# Designing a nanobody against KhpA

An arginine on a helix, beside a strand rich in isoleucine, marks this site on the RNA-binding protein KhpA from Atribacterota.

Target sequence (possibly a single domain): MLKEIVEYLLKMVIDCPDSLIINEIAKENLIKLEISADPSDIGKIIGRNGRLIKAIRTIASAVNRKGKDRTIIEIKETKNQESSFS

Starting nanobody (VHH): QVQLVESGGSLVQPGGSLRLSCAASGRTSSIYTVGWFRQAPGKEREFVAAINLYDGRTNYADSAKGRFTLSRDNTKNTVYLQMNSLKPDDTAVYYCAAANDGYTFGYEALYDYWGQGTQVTVSS

Every structure and outcome here is a computed prediction, and none rests on a binding experiment. Residues are numbered sequentially along each chain, without an antibody numbering scheme.

The arginine is the target's R57, and the strand runs from R70 to I75. The nanobody's CDR3 loop meets both and extends to the target's helical I46, while CDR1 and CDR2 lie against the strand. All mutations are in the nanobody, and each mutant is made from and compared with the current lead, the best design so far.

## 1. What does D101S do?

Prediction: D101S scores below the current lead. In CDR3, D101 forms a salt bridge with the target's R57 and hydrogen-bonds to the backbone of its I73. Serine is probably too short to link them, though the mutant yields no reliable model to check.

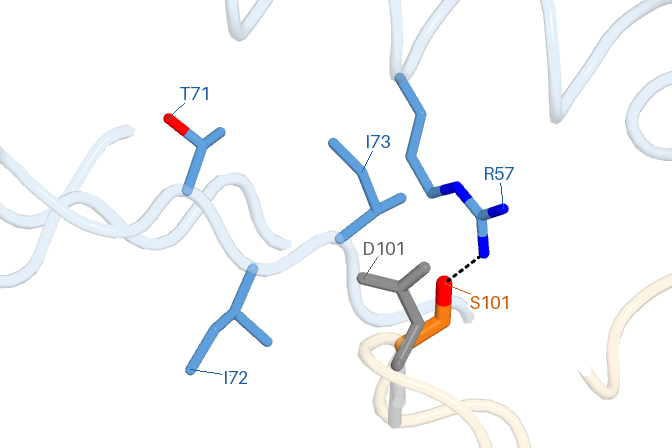
D101S near the target's R57 and I73, with the old side chain gray, the new one orange and target residues blue. Throughout, dashed lines are the polar contacts of just the one model drawn; a bond that most other predictions lack is treated as absent in the text.

## 2. How does F105N fare?

Prediction: F105N is tolerated, with about the same score. The CDR3 phenylalanine rests on the target's I42, I75 and E77, whereas asparagine only grazes the latter two. The ring's packing seems dispensable.

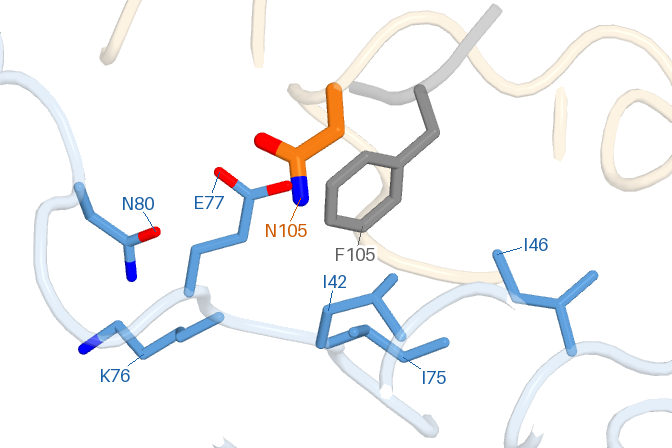
F105N with the target's I42, I75 and E77.

## 3. What follows from Y32D, N52F and Y107L?

Prediction: With Y32D, N52F and Y107L, predicted binding is weaker. Y32 in CDR1 lies against the target's R70 and I72, N52 in CDR2 brushes its E74, and Y107 in CDR3 covers its I46. Losing the tyrosine rings may cost packing, but no dependable complex emerges and the blame cannot be divided.

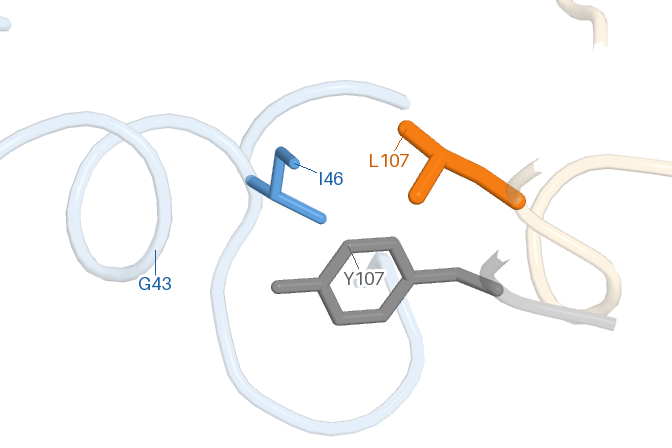
Y107L beside the target's G43 and I46.

## 4. What is the effect of N100D?

Prediction: N100D has an essentially neutral effect. This CDR3 position keeps its backbone hydrogen bond to the target's R70, and aspartate adds a salt bridge to it. The cost of stripping water from the charges may cancel the gain.

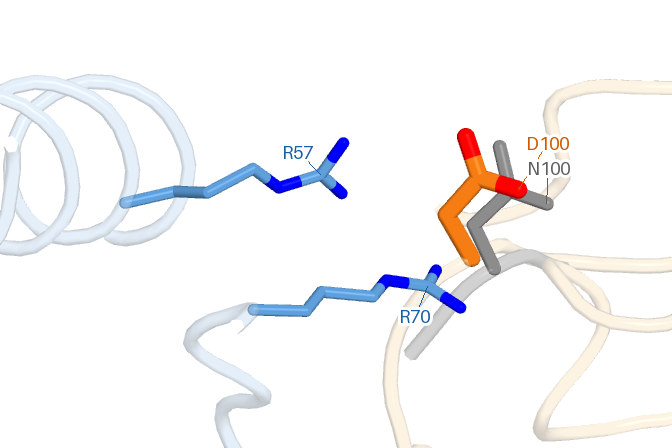
N100D with the target's R57 and R70.

## 5. How do T104V, A109V and Y111W fare?

Prediction: Together, T104V, A109V and Y111W score above the current lead and are carried forward. All lie in CDR3. T104 has no lasting contact, but valine, with a methyl in place of the hydroxyl, settles on the target's I75. V109 keeps alanine's contact with the target's N49 and backbone hydrogen bond to its K54. Neither residue at 111 steadily touches the target.

Elsewhere, the nanobody's S29 gains a backbone hydrogen bond to the target's R70, and its D55 no longer sits near the like-charged target E74. The new hydrophobic contact may help, but no mutation is tested alone.

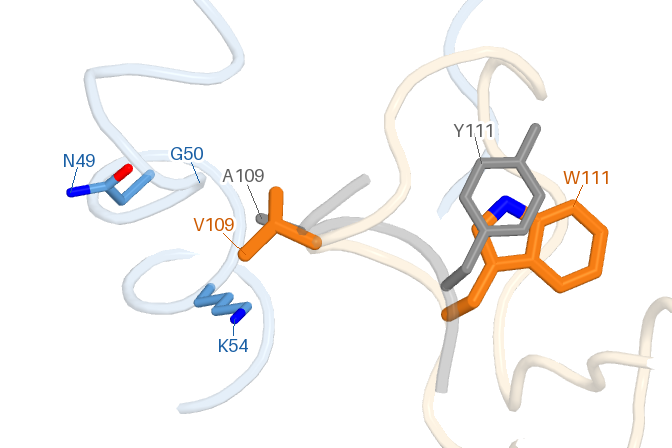
A109V and Y111W with the target's N49, G50 and K54.

## 6. What do D101L, G102V and Y103T do?

Prediction: The combination of D101L, G102V and Y103T is highly damaging, and no trustworthy pose remains. In the current lead, D101 pairs with the target's R57, G102 bonds backbone to backbone with its I73, and Y103 skims its I73 and I75. Leucine cannot make aspartate's polar bonds and valine may crowd the strand, though their separate effects are unknown.

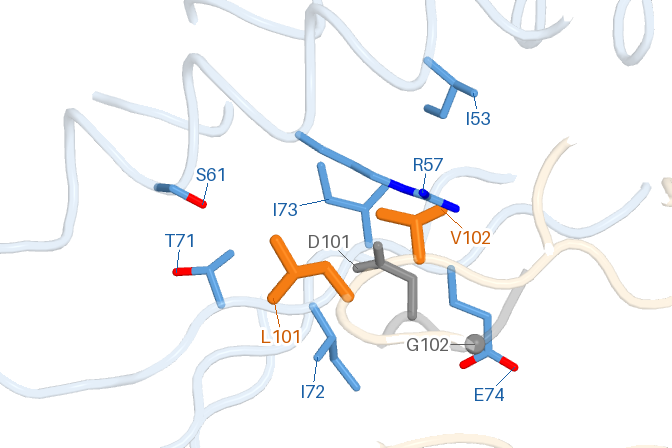
D101L and G102V with the target's R57 and T71 to E74.

## 7. What follows from V104I?

Prediction: V104I leaves predicted binding about the same. Valine rests on the target's I75, and the longer isoleucine also reaches its I42 and E77. The extra contact brings no evident benefit, so valine stays.

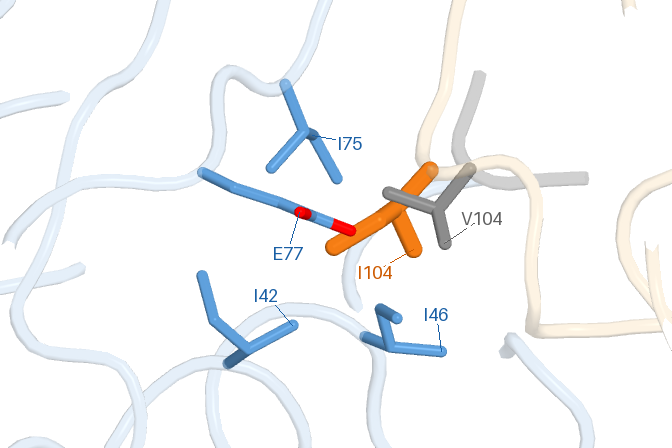
V104I among the target's I42, I46, I75 and E77.

## 8. What is the effect of D101Q?

Prediction: D101Q is advantageous and joins the current lead. Glutamine trades the salt bridge with the target's R57 for a hydrogen bond. It keeps the bond to the backbone of the target's I73, adds one to that of T71, and packs against I72. The nanobody's G102 shifts its backbone bond from the target's I73 to R57.

Unlike aspartate, an amide can both donate and accept hydrogen bonds, and glutamine reaches farther than aspartate or serine. Bridging helix and strand thus seems to matter more than charge.

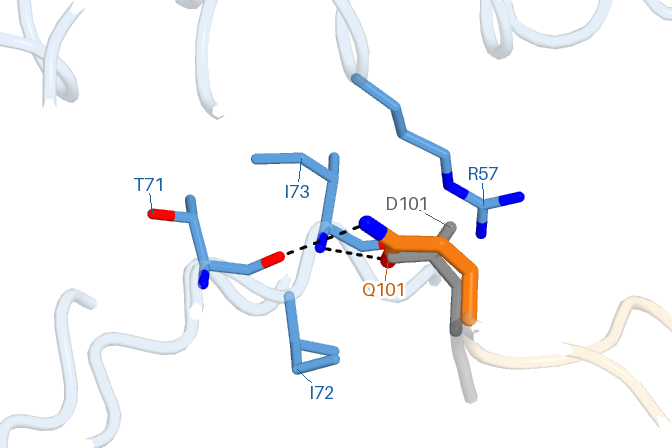
D101Q with the target's R57, T71, I72 and I73.

## 9. How do Y32G, Y54W and V109T fare?

Prediction: Y32G, Y54W and V109T together score far below the current lead. Y32 rests on the target's I72 and hydrogen-bonds to its E74, Y54 in CDR2 lies on its K27 and L30, and V109 meets its N49 and K54. Glycine removes the Y32 side chain altogether, a plausible cause, but the mutant has no credible model and the other mutations may contribute.

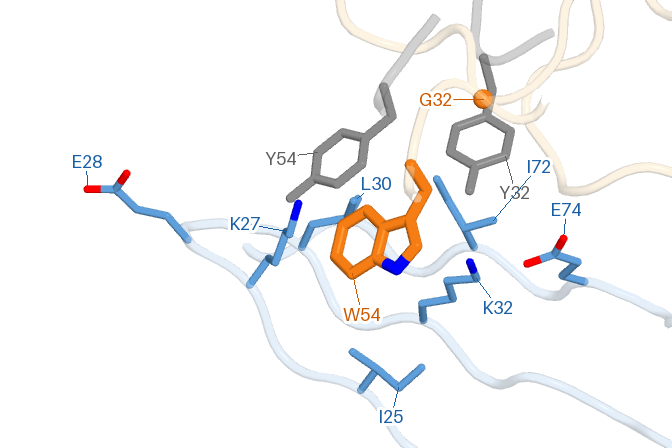
Y54W and Y32G with the target's K27, L30, I72 and E74.

## 10. What does T33S do?

Prediction: T33S makes no appreciable difference. Neither side chain at this CDR1 position holds a contact with the target, which may explain why. The nanobody's L110 picks up packing on the target's I46, but the current lead stays.

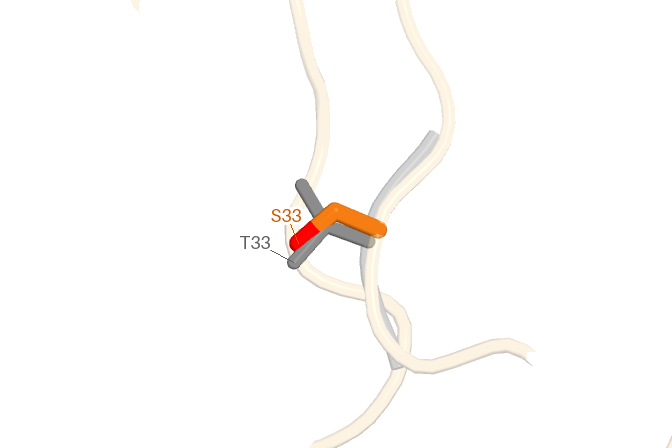
T33S, with no target residue near enough to be drawn.

## 11. What follows from Y54V, Q101F and V109T?

Prediction: The combined effect of Y54V, Q101F and V109T is negative. V54 keeps the target's L30 but loses its K27, while T109 retains valine's contacts. F101 packs against the target's I53, K54, R57 and I73 but lacks glutamine's hydrogen bonds.

The nanobody shifts, and its S30 and N100 lose their bonds to the target's R70, as does its Y32 to E74. Added packing apparently fails to repay the lost polar network, although Q101F is not isolated here.

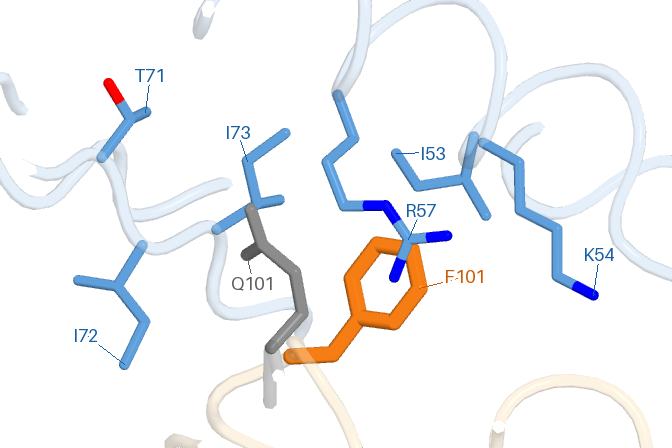
Q101F with the target's I53, K54, R57 and I73.

## 12. What is the effect of Y32P?

Prediction: Y32P makes predicted binding much weaker, and the complex cannot be placed with confidence. Proline can reproduce neither the ring's packing on the target's I72 nor the hydroxyl's bond to its E74, and it may distort CDR1. This single mutation suggests that replacing Y32 also contributes to the losses in mutants 3 and 9.

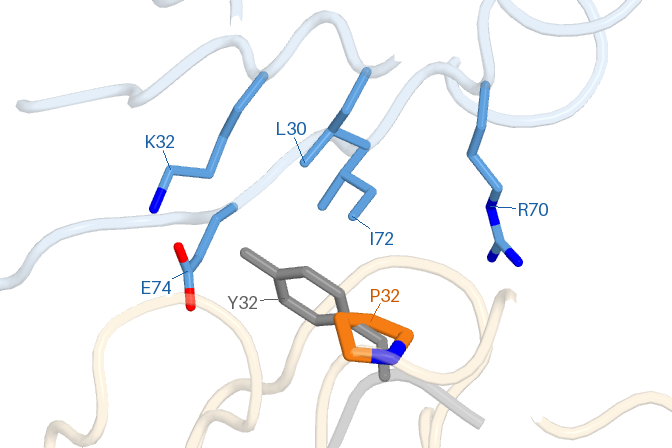
Y32P with the target's R70, I72 and E74.

## 13. How does F105L fare?

Prediction: F105L scores above the current lead and is kept. By now F105 only brushes the target's E77 and F85, and leucine just grazes E77. The nanobody's L110 regains the target's I46, but it also does so with the neutral T33S, so the contacts leave this gain unexplained.

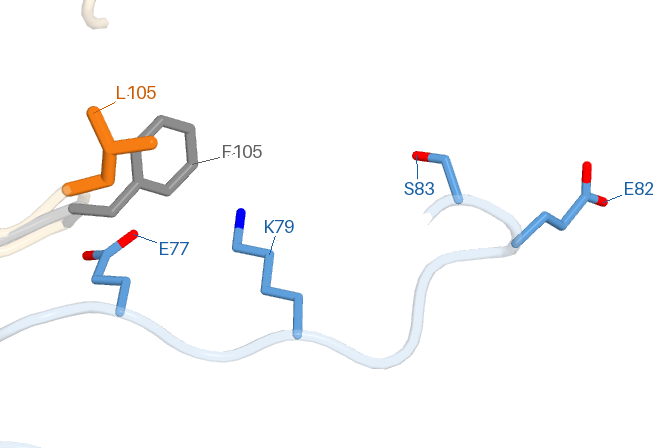
F105L with the target's E77, K79, E82 and S83.

## 14. What do Y32Q, Q101Y and Y107L do?

Prediction: Y32Q, Q101Y and Y107L have a strongly negative joint effect, with no convincing pose. They replace the ring on the target's I72 and E74, the amide linking its R57 to the strand, and the ring on its I46. Any of these losses could be responsible.

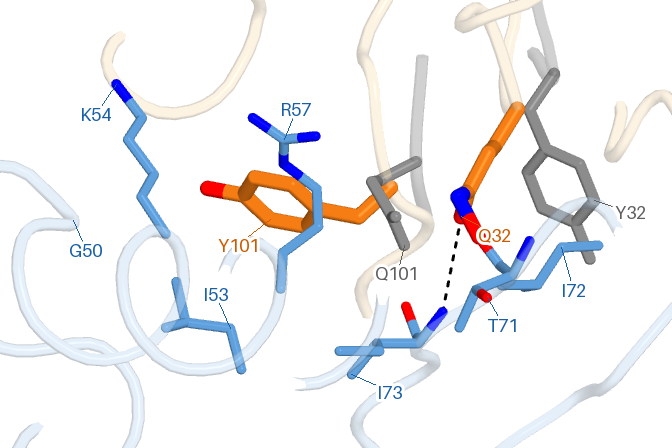
Q101Y and Y32Q with the target's R57, T71, I72 and I73.

## 15. What follows from V104L?

Prediction: V104L is very damaging. Valine now sits against the target's I46 and I75, whereas leucine finds no stable contact. The nanobody's Q101 loses its bonds to the target's R57 and T71, and the nanobody's own R57 comes near the like-charged target K76.

Threonine, valine and isoleucine all branch at the beta carbon, while leucine branches farther out. Since isoleucine is tolerated, shape is a likelier problem than size.

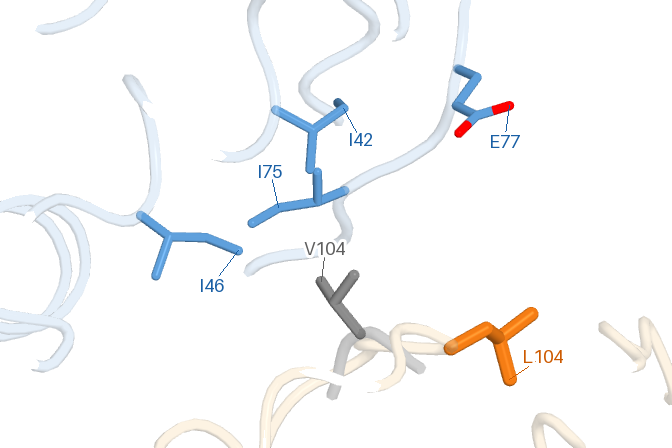
V104L among the target's I42, I46, I75 and E77.

## 16. What is the effect of Y107T?

Prediction: Y107T falls far below the current lead in score. Tyrosine covers the target's I46, but threonine makes no lasting contact. The pose moves, the nanobody's L110 slides from the target's I46 to I53 and K54, and its Y32 loses the bond to the target's E74. The large ring probably helps hold the whole nanobody in position.

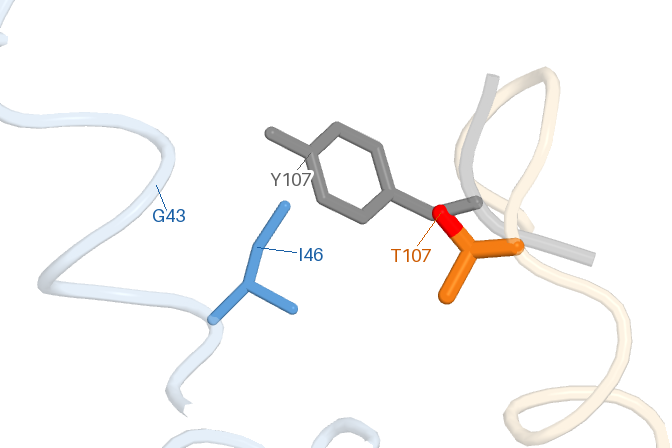
Y107T beside the target's G43 and I46.

## What does KhpA want from a binder?

The best design overall carries D101Q, T104V, F105L, A109V and Y111W. It scores far above the starting nanobody, and its modelled interface is moderately confident.

Final sequence: QVQLVESGGSLVQPGGSLRLSCAASGRTSSIYTVGWFRQAPGKEREFVAAINLYDGRTNYADSAKGRFTLSRDNTKNTVYLQMNSLKPDDTAVYYCAAANQGYVLGYEVLWDYWGQGTQVTVSS

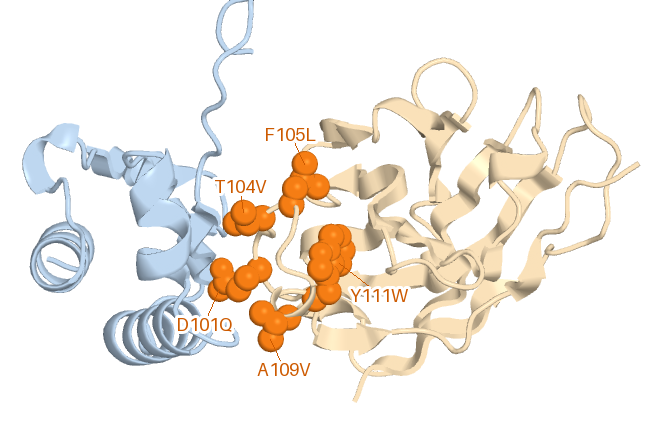
The whole final complex, with the target pale blue, the nanobody pale orange and side chains that differ from the start as orange spheres.

The predictions favor a polar link between helix and strand, flanked by well-fitted packing. At nanobody position 101, they prefer glutamine, which bonds to the target's R57 and the backbone of its T71 and I73. They favor tyrosine at 32 for the target's I72 and E74, valine or isoleucine at 104 for its I75, and tyrosine at 107 for its I46. Leucine is preferred to phenylalanine at 105, for unclear reasons, while positions 33 and 100 tolerate the conservative changes tried.

The predictions argue against proline at 32, serine at 101, leucine at 104 and threonine at 107. Bulky hydrophobic or aromatic residues at 101 also look unfavorable, although they appear only alongside other mutations.